# Designing a minibinder against a PadR family transcriptional regulator

This site on a PadR family transcriptional regulator from Chloroflexota posed a mixed chemical problem. Arginines lay among tyrosines, prolines and a tryptophan, across helices, strands and loops, so a binder had to accommodate positive charges and nonpolar surfaces side by side.

Target sequence: MKTQTVTEQIENLSQELRRGVLPLAVLSMLGANKYGYALINDLEECGIKIDQGTLYPMLRRLEDKGLLQSSWVLEGARPRRYYQTSEEGREVLALLSTEFRSLNQLIENLLAEKPAK

Starting sequence of the 71-residue helical minibinder: QSIKEILKKFLSKDQIIELLMQLMKAQEEIKEEEEEGEDEEERELKEAIEALIEELEEAIDEMEAEEEEQQ

Structure prediction before any mutation:
């Protein structure tokens, strides 16, 4: 019988939060044309750790929805796949950004109104 | 062990690049032969090829990053 530790509970809940914002972060960063490993490095520099096994399926899904586009580029003899947010993806990003800012403000207001007890 | 780790253990970067080029050609040929009413087995094959391409991409990227660290 057991209870998850506080550390385990925070890890689970934090993953849910990160999962909700990852598509937003990816669409934003791919405003510039990037290959997958460069995107991982850039996300890490912003404080978001993600491995390739999580990122590539997300990129594929976003491309299937028409929010990203990709192309292969030969760099010498070595092919590399670059991704970029499409025009539709930029429109979705703008709307999602507005929704995220509204949600964040709502949560900040709730946290500031702690009940007296 | 992941496919990426096995590939890195037994193949050179040049060999992995050649395999990637061959899979890209196979993917293009399947796309050109696309027919109406694509069945589930054909869809599963396309997804498997794409997943393998991603593993090869990961392997090459990691090998290149390791080379860069030596500078």
């Amino acid at each position: 019988m057991k209870t998850q530790t506080v550390t385990e509970q925070i890890e689970n809940l934090s993953q849910e939060l990160r999962r909700g914002v990852l598509p937003l972060a990816v669409l934003s960063m791919l405003g510039a044309n990037k290959y997958g490993y460069a995107l991982i490095n850039d996300l890490e520099e912003c404080g978001i750790k993600i491995d390739q096994g999580t990122l590539y399926p997300m990129l594929r899904r976003l491309e299937d929805k028409g929010l990203l586009q990709s192309s292969w580029v030969l760099e010498g003899a070595r092919p590399r796949r670059y991704y970029q947010t499409s025009e539709e993806g930029r429109e979705v990003l703008a709307l999602l950004s507005t929704e995220f800012r509204s949600l964040n403000q709502l949560i900040e207001n709730l946290l500031a109104e702690k009940p007296a007890k | 062990q992941s496919i990426k780790e096995i590939l890195k253990k037994f193949l050179s970067k040049d060999q992995i690049i050649e395999l990637l080029m061959q899979l890209m050609k196979a993917q293009e040929e399947i796309k050109e032969e696309e027919e109406e009413g694509e069945d589930e087995e054909e869809r599963e094959l396309k997804e498997a090829i794409e997943a393998l391409i991603e593993e090869l991409e990961e392997a090459i990227d990691e090998m290149e990053a390791e080379e860069e660290e030596q500078q």

Each candidate was made from the best design up to that point, the parent sequence, and compared with it. All structures and binding effects were computed, not measured, and may be mistaken.

1. The first candidate had asparagine in place of Glu57, which lay in the binder's third helix against the target's Tyr56 and Trp72 and formed a salt bridge with its Arg81. Predicted affinity decreased. Asparagine kept the Trp72 contact and hydrogen-bonded to target Arg78, but was probably too short and uncharged to do the glutamate's work.

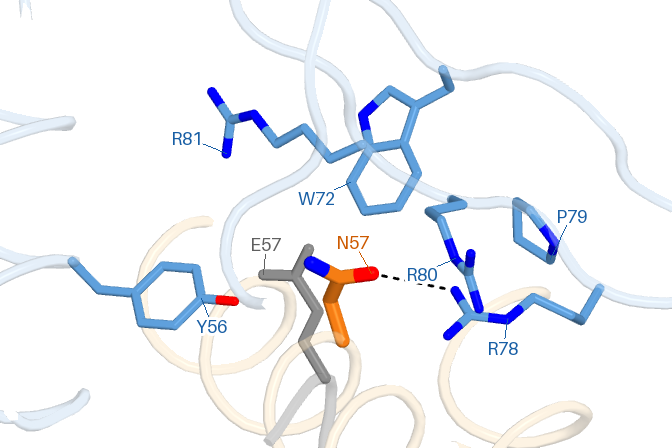
Asparagine in place of Glu57 near Tyr56, Trp72, Arg78 and Arg81, with the old side chain gray, the new one orange and target residues blue. In every panel, a dashed line is a polar contact in that particular model; the discussion ignores those that don't recur across predictions.

2. Aspartate was put in place of Glu64, a third-helix residue paired with the target's Arg78 and Arg80. The mutation was computed to be about neutral. Both salt bridges survived, suggesting that a shorter acid could reach well enough.

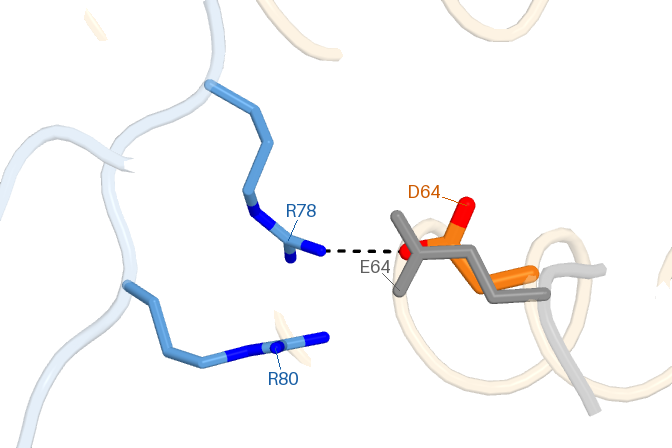
Aspartate in place of Glu64, with target Arg78 and Arg80.

3. In the binder's second helix, phenylalanine went in place of Met24, which rested on the target's Trp72 and Pro79. This was predicted to destabilize the complex severely. No reliable binding arrangement emerged; perhaps a rigid ring could not fit where flexible methionine had.

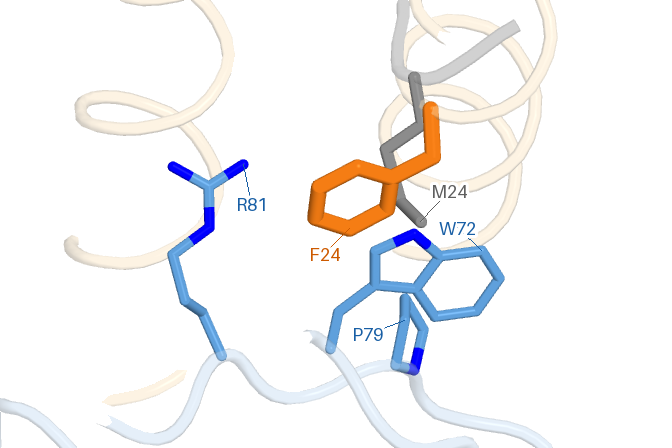
Phenylalanine in place of Met24, beside target Trp72 and Pro79.

4. Next came isoleucine in place of Glu54, which reached from the third helix to touch target Tyr56 and pair with target Arg60. Predicted affinity increased, and this became the parent sequence. Isoleucine lay against both residues, while the binder's Glu50 took up a salt bridge to Arg60 and its Glu58 and Glu62 gained contacts with target Gln52. The design seemed to gain nonpolar packing without leaving the arginine unpaired.

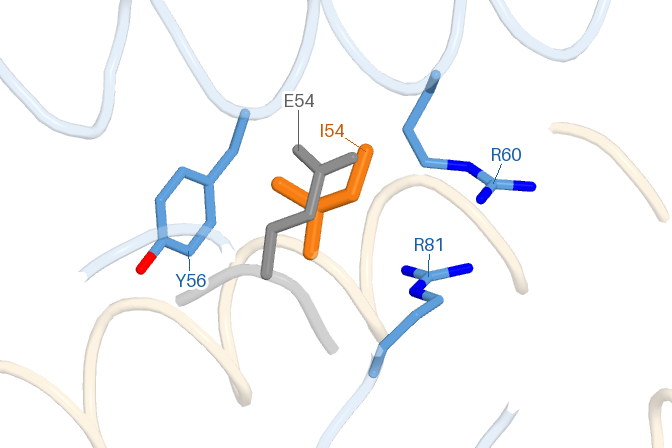
Isoleucine in place of Glu54, with target Tyr56 and Arg60.

5. This candidate carried isoleucines in place of both Glu57 and Asp61. Glu57 had met the target's Tyr56, Trp72 and Arg81; Asp61, a turn further along, had touched the target's Tyr37, hydrogen-bonded to its Tyr56 and paired with its Arg78. The combination was computed to be highly unfavorable and gave no dependable bound structure. Removing two arginine partners was a plausible cause, though their effects could not be separated.

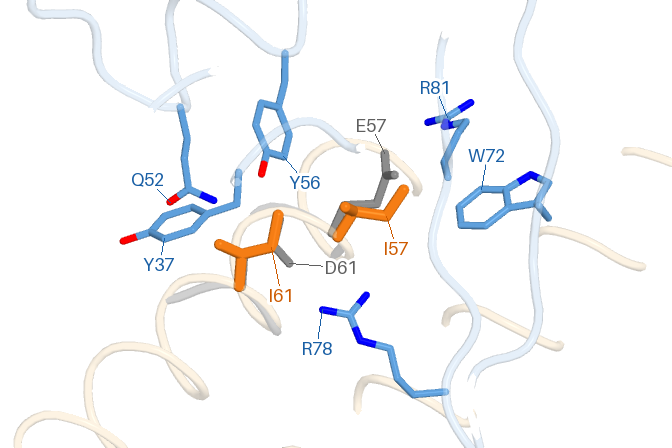
Isoleucines in place of Glu57 and Asp61, overlaid on the parent's pose, with target Tyr56, Arg78 and Arg81.

6. Leucine was tried in place of Ile60, a third-helix residue lying against target Arg78. It was predicted to stabilize the complex and was kept. Leucine touched the same arginine, while binder Lys4 gained a hydrogen bond to target Gln52 and binder Asp61 reached target Tyr35, although binder Glu62 drew away from Gln52. Leucine's different branching and greater helix preference may have seated the binder better.

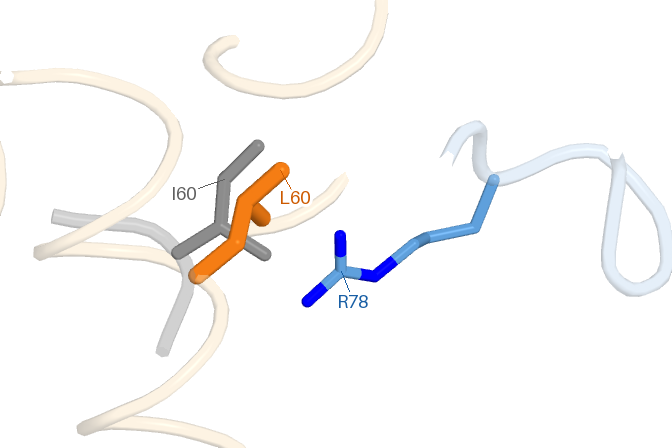
Leucine in place of Ile60, beside target Arg78.

7. Two second-helix mutations came together: lysine in place of Met21, which touched target Pro79, and alanine in place of Leu23, which had no consistent target contact. The pair was computed to be favorable, and both entered the parent sequence. Lysine stayed against Pro79 and hydrogen-bonded to the backbone of target Ala77; alanine made no lasting contact. The new bond may have helped, but neither mutation was tested alone.

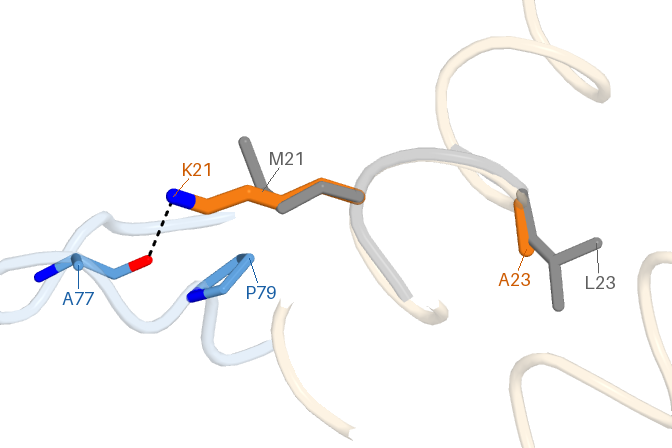
Lysine in place of Met21 and alanine in place of Leu23, with target Ala77 and Pro79.

8. Leucine went in place of Ile53, which sat in the third helix against target Trp72. Predicted affinity decreased sharply. Leucine still touched the tryptophan, so the contacts did not explain the loss; the exact shape of the side chain may have mattered.

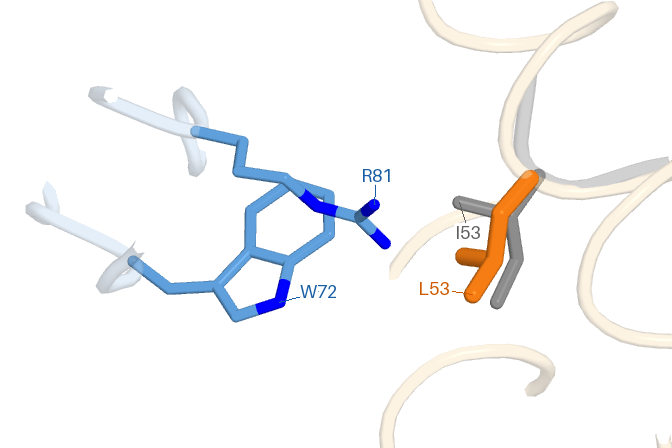
Leucine in place of Ile53, with target Trp72 and Arg81.

9. Phenylalanine was put in place of Asp61, which by now touched the target's Tyr35 and Tyr37, hydrogen-bonded to its Tyr56 and paired with its Arg78 and Arg80. The mutation was predicted to destabilize the complex greatly, and the binder could not be placed with confidence. A bulky ring could supply none of those polar bonds and may also have crowded the tyrosines.

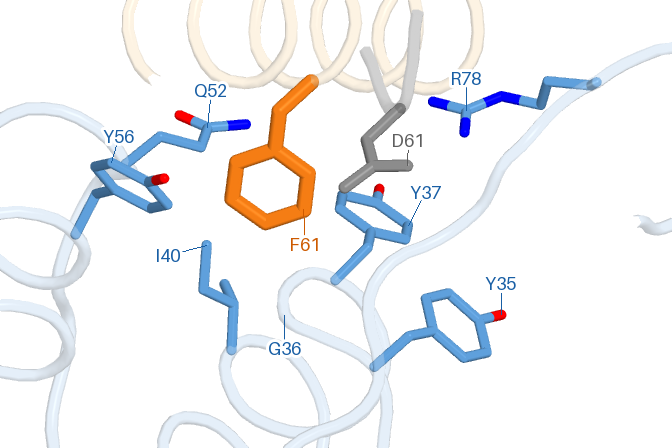
Phenylalanine in place of Asp61, among target Tyr35, Tyr37, Tyr56 and Arg78.

10. The next candidate combined glutamine in place of Leu60, which lay on target Arg78, with isoleucine in place of Glu62, which only grazed the target's Tyr37 and Gln52. Together they were computed to be very unfavorable. The bound arrangement was uncertain; lost nonpolar packing against Arg78 was one possible cause, but either mutation could have been responsible.

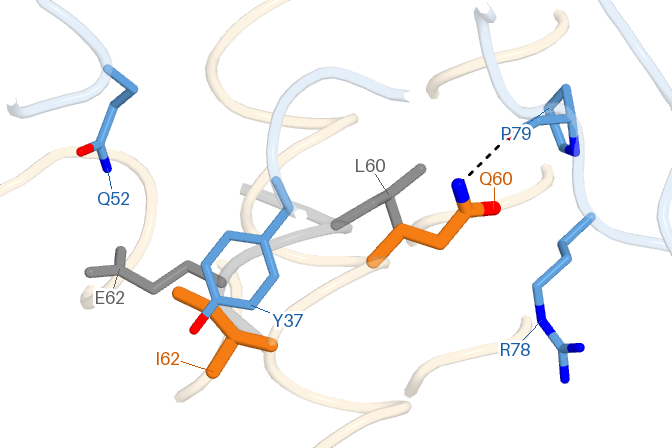
Glutamine in place of Leu60 and isoleucine in place of Glu62, with target Tyr37, Gln52 and Arg78.

11. Threonine in place of Ile17, a second-helix contact with target Arg78, accompanied glycine in place of Glu50, a third-helix partner of the target's Arg60 and Arg81. There was a decrease in predicted affinity. Threonine still touched Arg78, whereas glycine made no stable contact. Lost salt bridges, a looser helix or threonine's polarity could each have contributed.

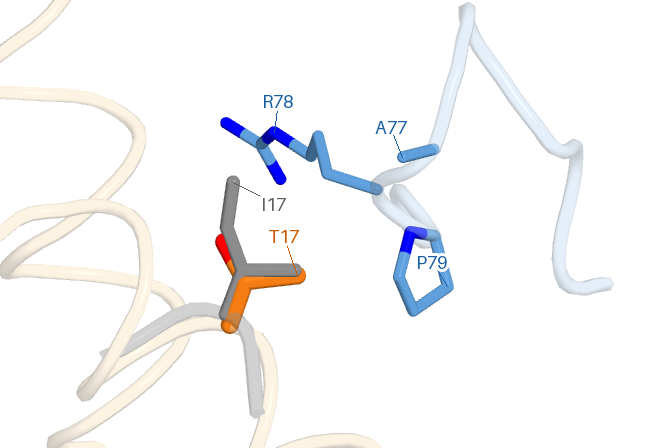
Threonine in place of Ile17, near target Ala77, Arg78 and Pro79.

12. Methionine went in place of Glu58, a third-helix residue that lay against the target's Gln52 and Tyr56 and shared a backbone hydrogen bond with Gln52. This was predicted to stabilize the complex and was carried forward. The same contacts remained, leaving the cause unclear, though an uncharged chain may have suited the tyrosine better than an acid without a salt bridge.

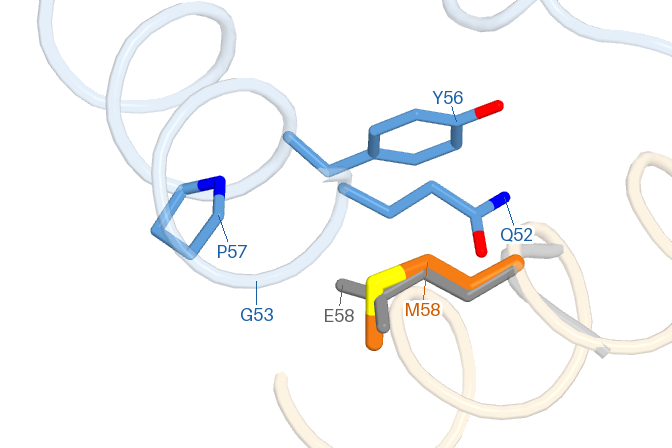
Methionine in place of Glu58, with target Gln52, Tyr56 and Pro57.

13. This candidate had valine in place of Leu20, which reached from the second helix to the target's Trp72 and Pro79, and arginine in place of Leu60, which touched its Arg78. The result was computed to be unfavorable. Valine lost Pro79; the new arginine hydrogen-bonded to that proline's backbone but sat near target Arg80. Target Arg78 lost its salt bridges to the binder's Asp61 and Glu64, pairing instead with binder Asp14, close to binder Lys13. Charge repulsion and reduced packing were both plausible causes.

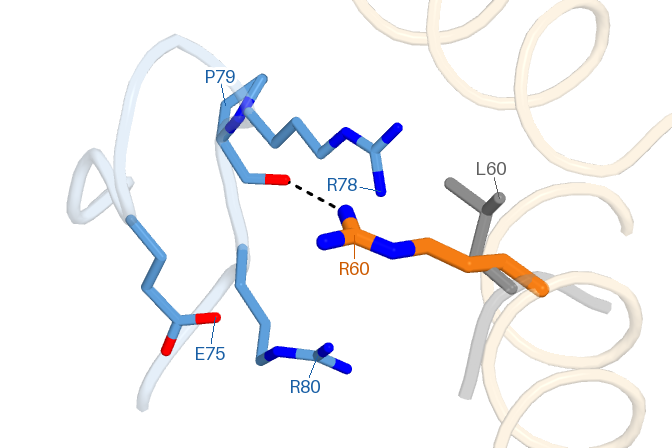
Arginine in place of Leu60, near target Arg78, Pro79 and Arg80.

14. Valine in place of Ile54, which touched target Arg60, was joined by aspartate in place of Glu64, the partner of target Arg78 and Arg80. Predicted affinity was essentially unchanged, and the parent sequence stayed. Both shorter side chains kept those contacts, presumably because they preserved the chemistry.

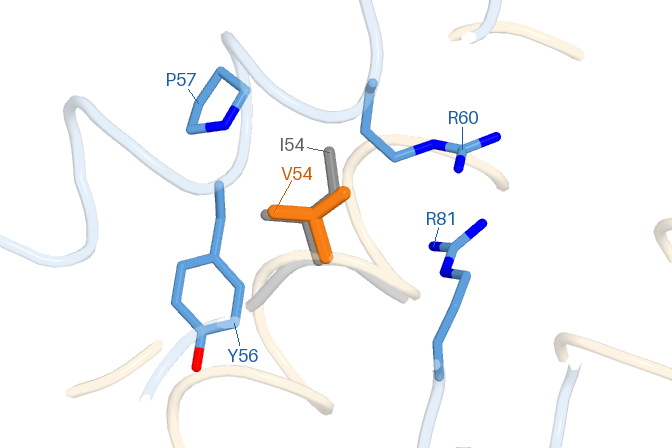
Valine in place of Ile54, with target Tyr56, Pro57 and Arg60.

15. Alanine was tried in place of Asp61, the acid engaging the target's Tyr35, Tyr37, Tyr56, Arg78 and Arg80. A large decrease in predicted affinity followed. Of those contacts, only Tyr37 remained. Since a small side chain fared poorly, as the large one had, the missing carboxylate was a likelier explanation than crowding alone.

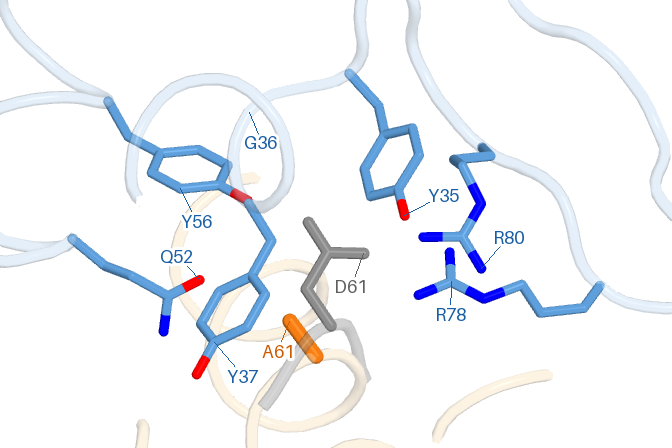
Alanine in place of Asp61, among target Tyr35, Tyr37, Tyr56, Arg78 and Arg80.

16. Glutamine went in place of Glu57, which still lay against the target's Tyr56 and Trp72 and paired with its Arg81. The mutation was predicted to destabilize the complex. Glutamine touched all three, but the salt bridge became a hydrogen bond. With size nearly preserved, this pointed to the charge itself.

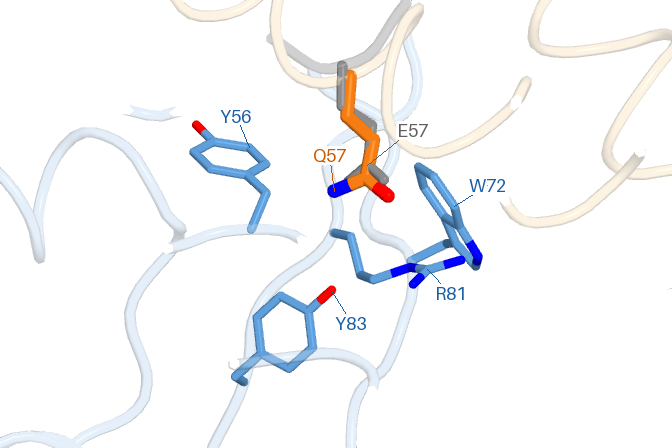
Glutamine in place of Glu57, with target Tyr56, Trp72 and Arg81.

17. Late in the third helix, glutamine was put in place of Ala65, which touched target Tyr37. The computed effect was negligible, and the mutation was not kept. Glutamine met the same tyrosine, its extra length apparently adding little.

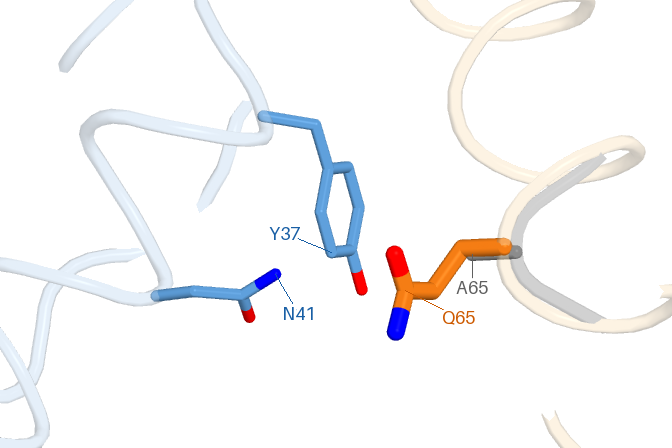
Glutamine in place of Ala65, near target Tyr37 and Asn41.

18. Aspartate was tried in place of Glu50, which lay along target Arg60 and formed a salt bridge with it. Predicted affinity held about level, leaving the parent sequence as it was. Aspartate lost the packing but kept the bridge, which seemed sufficient.

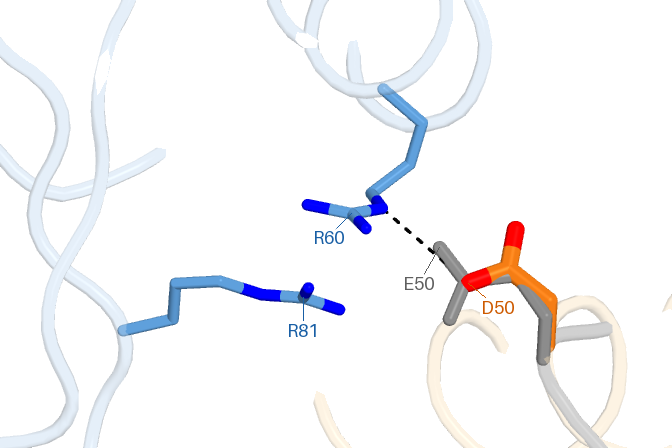
Aspartate in place of Glu50, with target Arg60 and Arg81.

The best design was candidate 12, with lysine in place of Met21, alanine in place of Leu23, isoleucine in place of Glu54, methionine in place of Glu58 and leucine in place of Ile60. It was computed to be far more favorable than the starting design, and its interface was modelled with confidence.

Final sequence: QSIKEILKKFLSKDQIIELLKQAMKAQEEIKEEEEEGEDEEERELKEAIEALIIELEMALDEMEAEEEEQQ

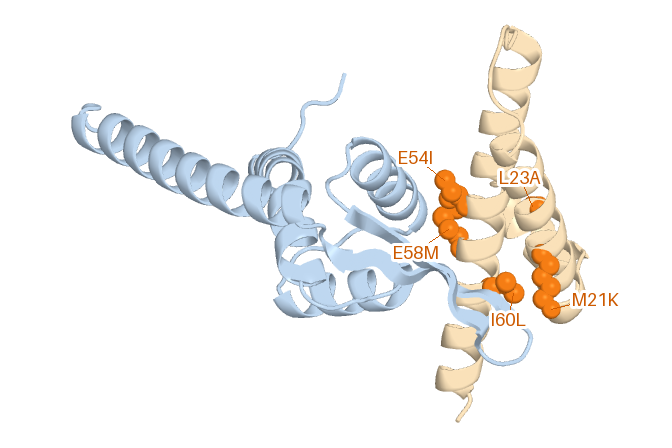
The whole final complex, with the target pale blue, the binder pale orange and side chains that differ from the start as orange spheres.

Overall, the predictions favored a binder that offered acids to the target's arginines and surrounded them with closely fitted nonpolar side chains. Binder Asp61, paired with target Arg78 and Arg80, and binder Glu57, paired with target Arg81, tolerated none of the replacements tried. Either acid served at binder positions 50 and 64.

Around these charges, the predictions favored isoleucine or valine at binder position 54, methionine at 58 and leucine at 60, with the binder's Leu20, Met24 and Ile53 retained against target Trp72. Binder Lys21 and Ala23 were supported only as a pair, and position 65 accepted alanine or glutamine. The changes to avoid, by these predictions, were neutralizing the central acids, reshaping the side chains against Trp72 and, less certainly because those mutations never came alone, putting a polar or positive residue at binder position 60.